Engineer: The target is a bacterial PIN domain-containing protein: MRATAECVIDTTILQKANAPLLRPPRKGAFFHKRVNLLRRIQDGRQRALISRQLLAEYERRIPAPRNDFVGAFLAMIVVPGRCVWNWEKSWSGGKRDQARRCRYPSEDDHVLRTAIRSHPTTIYTEEERMLRADACIYRVFRVHIRLPS

The starting minibinder is: MWKLVYKFLHYMMDKIEEKGLEWSKKTVRELLDEFIKEQRESGSGFSDEELEDFRKFILSALS

Backbone model:
Amino acid sequence: MRATAECVIDTTILQKANAPLLRPPRKGAFFHKRVNLLRRIQDGRQRALISRQLLAEYERRIPAPRNDFVGAFLAMIVVPGRCVWNWEKSWSGGKRDQARRCRYPSEDDHVLRTAIRSHPTTIYTEEERMLRADACIYRVFRVHIRLPS
Amino acid sequence: MWKLVYKFLHYMMDKIEEKGLEWSKKTVRELLDEFIKEQRESGSGFSDEELEDFRKFILSALS
Repeated sequence: MRATAECVIDTTILQKANAPLLRPPRKGAFFHKRVNLLRRIQDGRQRALISRQLLAEYERRIPAPRNDFVGAFLAMIVVPGRCVWNWEKSWSGGKRDQARRCRYPSEDDHVLRTAIRSHPTTIYTEEERMLRADACIYRVFRVHIRLPS
Repeated sequence: MWKLVYKFLHYMMDKIEEKGLEWSKKTVRELLDEFIKEQRESGSGFSDEELEDFRKFILSALS
């Protein structure tokens, strides 16, 4: 019996998927992968982890979605079973120090904090410094860091 | 519309955490009704049409 996979959607993915209505989305491998990721969550095939800090970042950087793909994702945050809310607000013990030893970027600590669960999860991102930390972050926190796929 | 959506998401997080509510579609609908009532009472500046469009949008997302 396998639980539904849980993931965190880095804000940059939403921003890059947020093509304006007067500028149709550009075709490309990463655009399709961003959309397919959002659709997996819409379909209930993966669950999105959300925290207060992550939601605040979404609001600040995407105060209004510019297309239906991003709009549907943000609306889905109200839907039980599509999202899981992580209430953790701060790090305990030496977790911050461990993230620094992995060279994980400190400005994205809230993304990692949202992703830490009692079971493995995935952060989807296109930020290179986060991606480079994958092996260390997985070893320490059991969080994968991946490009959208 | 999206100012209301974000305000509601924050409101919902606050109420679920504060009151220990079960996160269910029933709870979301109940919180939506309470939120809209509070927006009208607070004089937030949203029209009845905007609030009704927002309600329909959230209910559609739940369905």

All structures and effects on binding here are computed predictions, not measurements.

How would W to I at binder position 2 change the interaction with the target?

Analyst: It is predicted to weaken it. W2, in the binder's first helix, lies against target A64, P65, G71 and L74. Isoleucine keeps only P65 and L74, and binder Y6 loses target P63. The smaller side chain probably cannot span this patch, so the starting design remains the current lead.

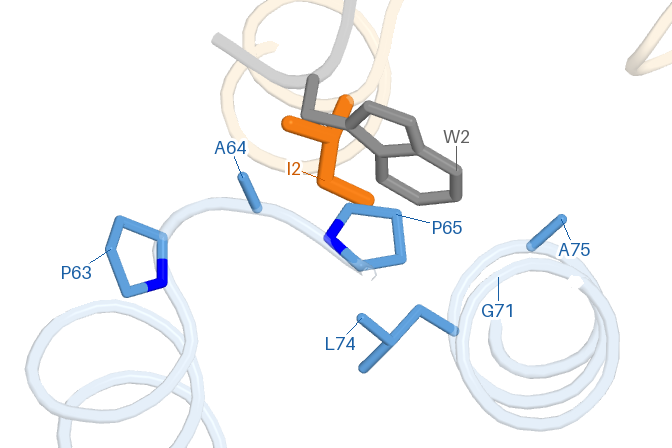
W to I at position 2, with the old side chain gray, the new one orange and target residues blue, including A64, P65, G71 and L74. In every panel, a dashed line is a polar contact in that particular model; a bond that most other predictions lack is treated as absent in the text.

Engineer: Briefly, what do L to V at position 9 and E to L at position 17 do to binding?

Analyst: They impair it in the model. In the first helix, V9 keeps target L55 and I77 but trades V78 for W85. L17 still meets target W87 but cannot form glutamate's salt bridges to R52 and K89. Binder M13 also loses its backbone hydrogen bond to target R52. The missing charge may matter, though the mutations' effects cannot be separated.

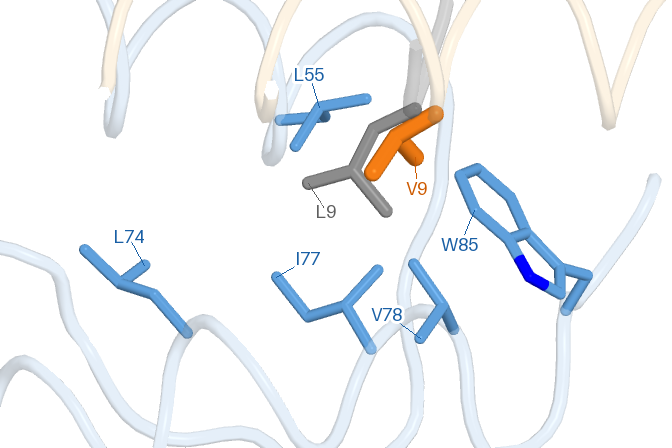
L to V at position 9, with target L55, I77, V78 and W85.

Engineer: Does L to R at position 62 disrupt association with the target?

Analyst: Yes, predicted association is weaker. L62, in the third helix, rests against target V78 and V79, whereas arginine only grazes V79. Binder Y6 and W23 also lose hydrogen bonds to the backbone of target Y58 and V78, respectively. A charged group seems poorly suited beside these nonpolar valines.

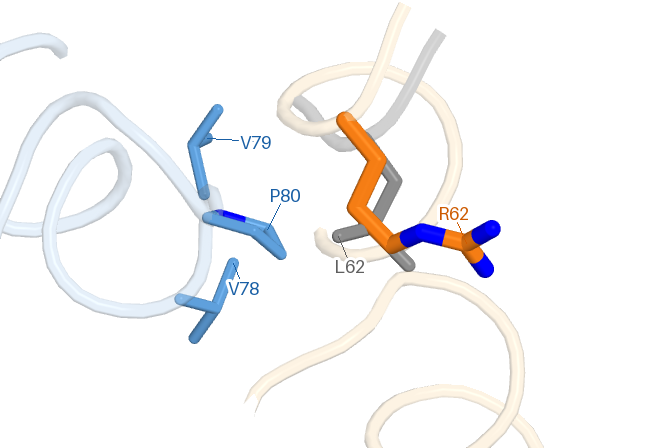
L to R at position 62, with target V78, V79 and P80.

Engineer: How would W to I at position 2 with L to M at position 62 change the interaction?

Analyst: It would be expected to weaken greatly. I2 again gives up target A64 and G71, while M62 loses V78 and only brushes V79. The pair fares worse than I2 alone, suggesting that flexible methionine replaces leucine poorly here despite being nonpolar.

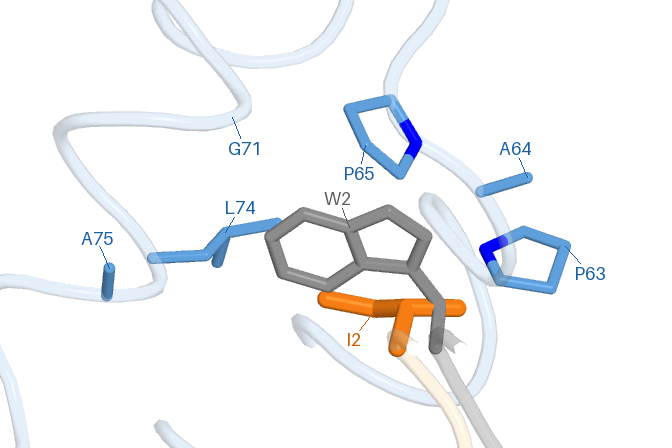
W to I at position 2, with target A64, P65, G71 and L74.

Engineer: In brief, what does S to A at position 24 do to binding?

Analyst: Little, by prediction. This loop residue settles closer against target P80, and binder L21 gains target P80 and G81. However, binder M12 loses target V78, and hydrogen bonds from binder Y6 and M13 to target Y58 and R52 disappear. Gains and losses may cancel, and the mutation is not kept.

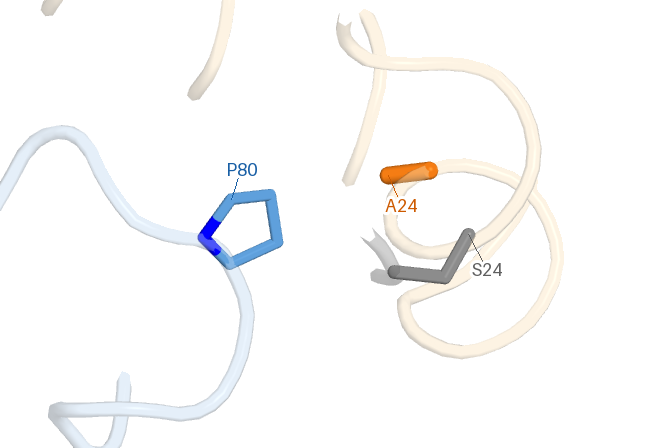
S to A at position 24 beside target P80, with the old binder overlaid on the new pose.

Engineer: Does F to Y at position 8 disrupt association?

Analyst: No, modelled association is about the same. Either ring, in the first helix, touches target V78, and the added hydroxyl finds no new partner on the target. F8 stays.

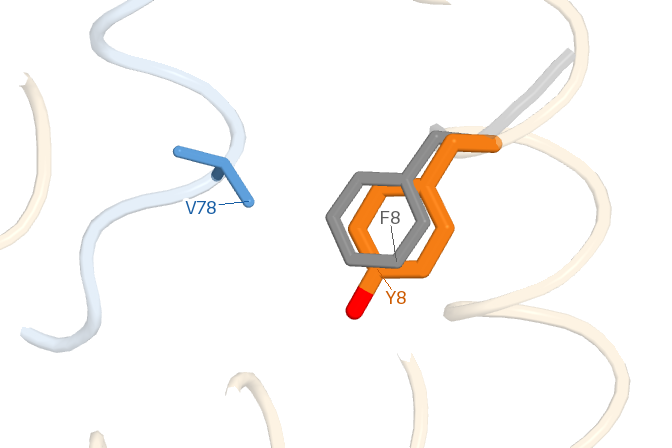
F to Y at position 8, with target V78.

Engineer: How would Y to Q at position 6 change the interaction?

Analyst: It is predicted to weaken it sharply. From the first helix, Y6 nestles among target L55, Y58, E59 and P63 and hydrogen-bonds to the backbone of Y58 and I62. Glutamine merely skims E59, and binder W2 and H10 lose target A64 and L55, respectively. Glutamine can form hydrogen bonds, but apparently lacks the reach and broad ring that suit this site.

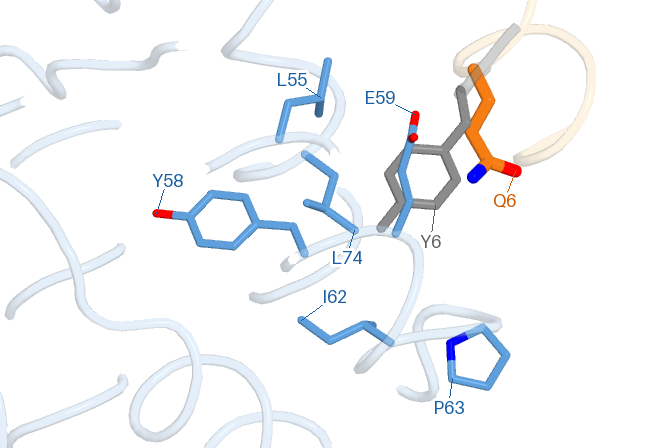
Y to Q at position 6, with target L55, Y58, E59, I62 and P63.

Engineer: Briefly, how does W to F at position 23 affect binding?

Analyst: It improves predicted binding, and this mutant becomes the current lead. In the binder's loop, phenylalanine keeps target V78, V79, P80 and W85, but gives up C83 and tryptophan's hydrogen bond to the V78 backbone. Binder L9 and V28 also loosen from target V78 and P80, respectively. A smaller ring may fit more comfortably, but the contacts don't explain the gain.

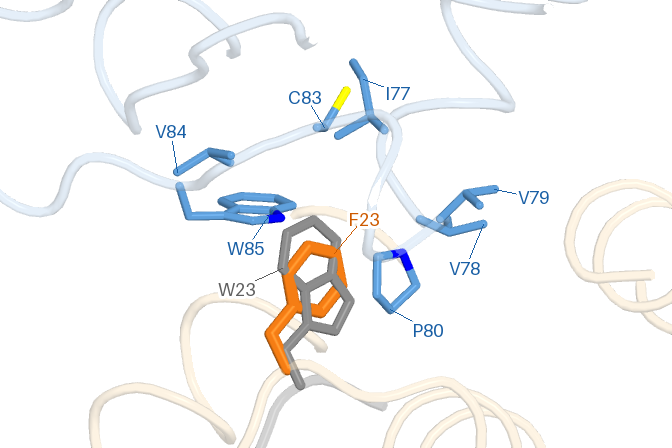
W to F at position 23, with target V78, V79, P80, C83 and W85.

Engineer: Does V to I at position 28 disrupt association?

Analyst: No, it is computed to be much like the current lead's. In the second helix, the larger isoleucine turns glancing contacts with target V78 and P80 into closer ones, but binder L62 loses target V79, perhaps offsetting that. V28 stays.

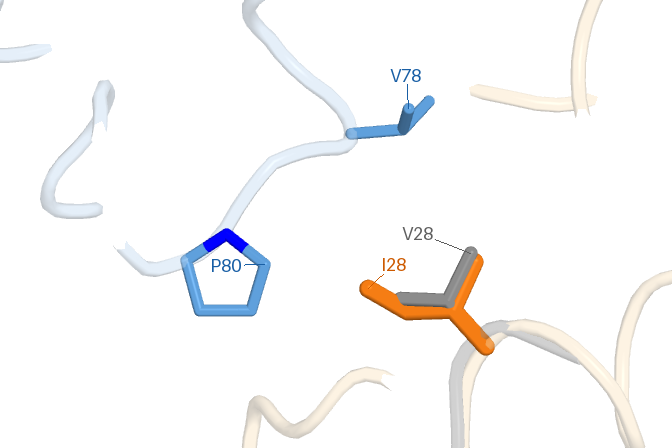
V to I at position 28, with target V78 and P80.

Engineer: How would Y to L at position 6 with E to M at position 17 change the interaction?

Analyst: It would weaken it greatly, according to the model. L6 retains only target E59, losing L55, Y58, P63 and the hydrogen bond to the I62 backbone. M17 keeps target W87 but forfeits the salt bridges to R52 and K89. Both mutations remove polar interactions, so either could contribute.

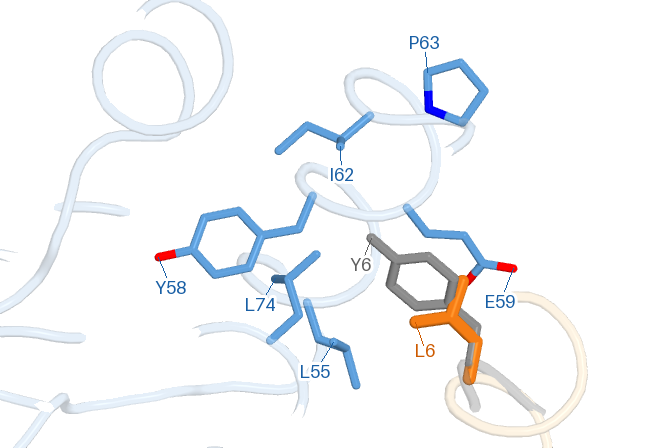
Y to L at position 6, with target L55, Y58, E59, I62 and P63.

Engineer: In short, what does W to L at position 2 do to binding?

Analyst: It severely impairs predicted binding. Leucine holds target A64, P65 and L74 but misses G71, and binder Y6 loses target P63. Isoleucine shares those losses, suggesting that tryptophan's large ring both covers this patch and helps seat Y6.

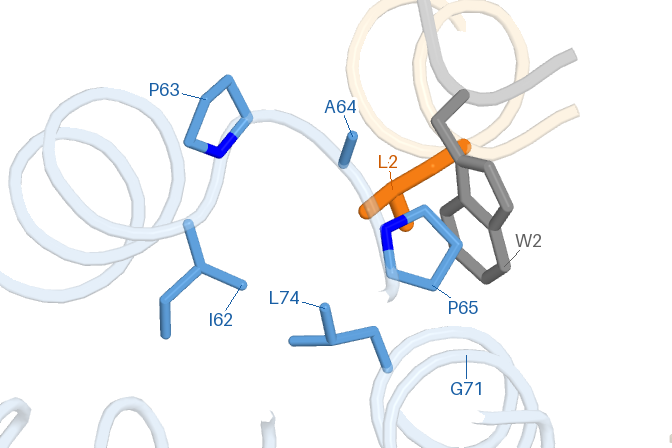
W to L at position 2, with target P63, A64, P65, G71 and L74.

Engineer: Do L to I at position 9 and M to A at position 12 disrupt association?

Analyst: No, they are predicted to promote it, and both join F23 in the current lead. I9 keeps target L55 and I77 and adds V78, while A12, a helical turn away, largely withdraws from target V78 and W85. Binder Y6 takes over target L74 from binder W2, and binder V28 gains target V78, though binder M13 and I16 lose target S51 and W87. Trimming methionine may let the helix settle differently, but neither mutation can be credited alone.

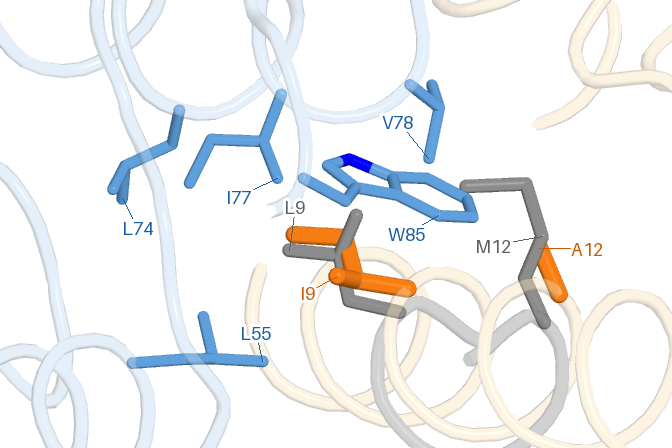
L to I at position 9 and M to A at position 12, with target L55, I77, V78 and W85.

Engineer: How would Y to D at position 6 with I to F at position 16 change the interaction?

Analyst: The prediction is a weaker interaction. D6 loses target L55, P63, L74 and the I62 backbone hydrogen bond, and puts a negative charge near target E59. F16, in the first helix, touches target W85 as isoleucine does. Ring loss and repulsion are plausible causes, though F16's share is unknown.

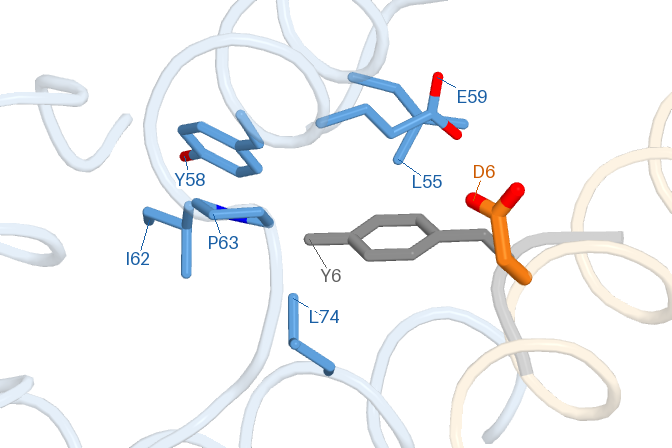
Y to D at position 6, with target L55, E59, I62, P63 and L74.

Engineer: Briefly, what do H to I at position 10 and A to Q at position 61 do to binding?

Analyst: They impair it heavily in the model. In the first helix, I10 meets target R52 but loses histidine's contact with L55 and hydrogen bond to E59. Binder E17 switches its salt bridge from target R52 to K89, and binder M13 loses its backbone hydrogen bond to R52. Q61, in the third helix, leans on target A75. The disturbed polar network may be responsible, but neither mutation is isolated.

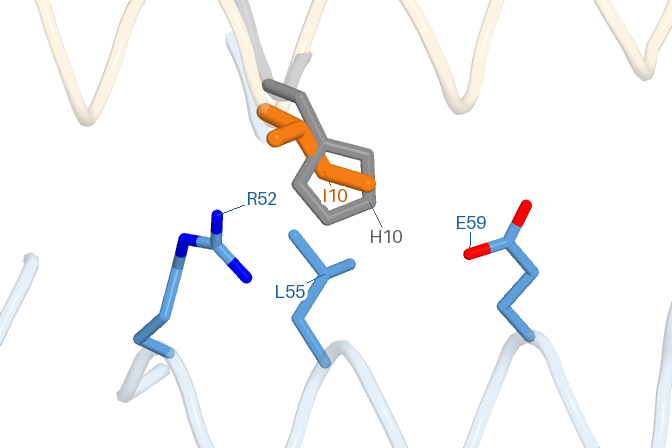
H to I at position 10, with target R52, L55 and E59.

Engineer: Do S to L at position 24 and A to F at position 61 disrupt association?

Analyst: Yes, predicted association is far weaker. F61 gains close contact with target A72, A75 and M76, but L24 finds no lasting partner, and binder F23 loses target V78, P80 and W85. Dislodging that loop residue probably costs more than the new contacts return, whichever mutation causes it.

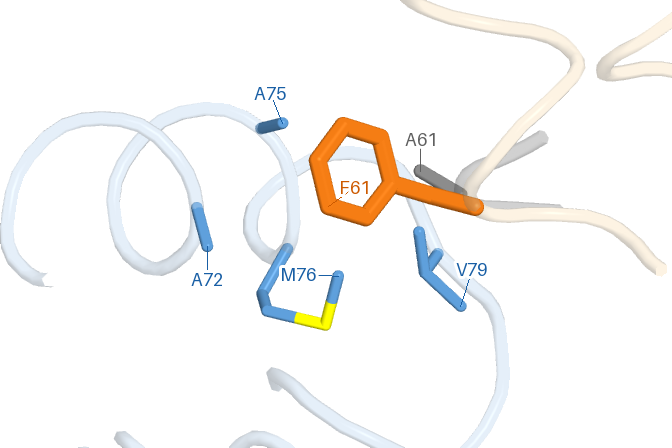
A to F at position 61, with target A72, A75, M76 and V79.

Engineer: How would H to W at position 10 with D to N at position 53 change the interaction?

Analyst: By prediction, it likely wouldn't change it. W10 preserves the contact with target L55 and the hydrogen bond to E59, and adds R52 and A56. Like histidine, tryptophan has a ring NH that can donate to a carboxylate. Binder position 53, in the third helix, has no stable target contact either way. Neither mutation is kept.

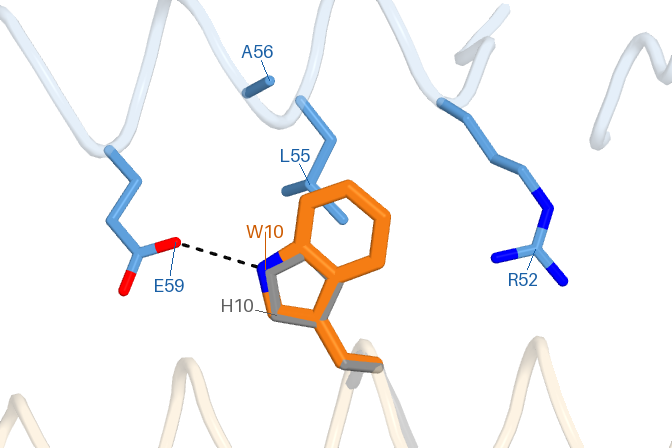
H to W at position 10, with target R52, L55, A56 and E59.

Engineer: In brief, how do H to W at position 10 and V to I at position 28 affect binding?

Analyst: They have no clear computed effect. W10 again bonds to target E59 and touches R52, L55 and A56, while I28 meets target V78 just as valine does. Binder F23 gains target V79, but the added contacts bring no evident benefit, so the current lead stands.

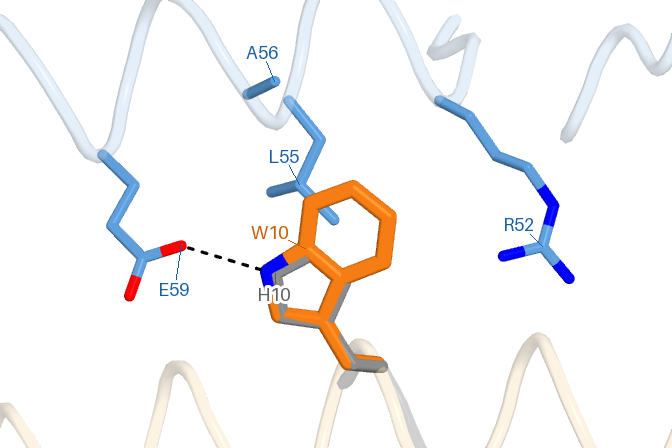
H to W at position 10, beside target R52, L55, A56 and E59.

Engineer: Which design is best overall?

Analyst: The one carrying L to I at position 9, M to A at position 12 and W to F at position 23. It is predicted to bind far better than the start, with a confidently modelled interface. Its sequence is: MWKLVYKFIHYAMDKIEEKGLEFSKKTVRELLDEFIKEQRESGSGFSDEELEDFRKFILSALS

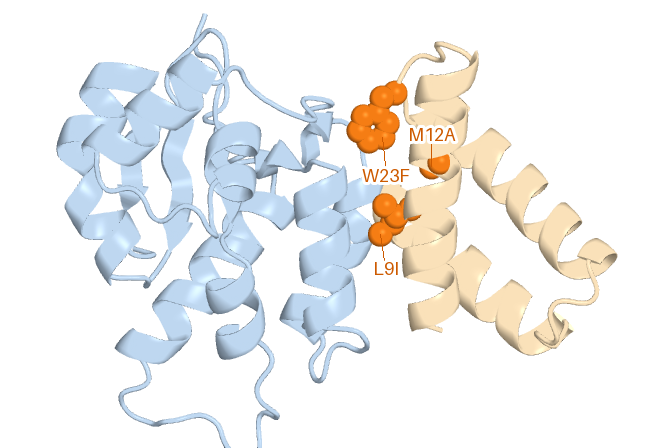
The whole final complex, with the target pale blue, the binder pale orange and the side chains that differ from the start as orange spheres.

Engineer: What does this target want from a binder?

Analyst: The predictions favor aromatic anchors on the binder's first helix: W2 across target A64, P65 and G71, and Y6 against target L55, E59, P63 and L74, with a hydrogen bond to the I62 backbone. At position 10, histidine or tryptophan supplies a ring that bonds to target E59. Binder D14 and E17 offer negative charges to target R52, while binder M13 lies against target W85 and W87.

Around target I77 to P80, they favor nonpolar side chains of fitting size: binder I9 paired with a small A12, F23 in the loop and L62 in the third helix. The extra bulk tried at binder positions 8, 10 and 28 adds little.

They disfavor replacing the rings at binder positions 2 and 6 with smaller side chains, or putting arginine, and probably methionine, at 62. Less certainly, because the evidence comes from paired mutations, they argue against losing the hydrogen bond at position 10, removing the charge at 17, or adding bulk at 24 and 61 together.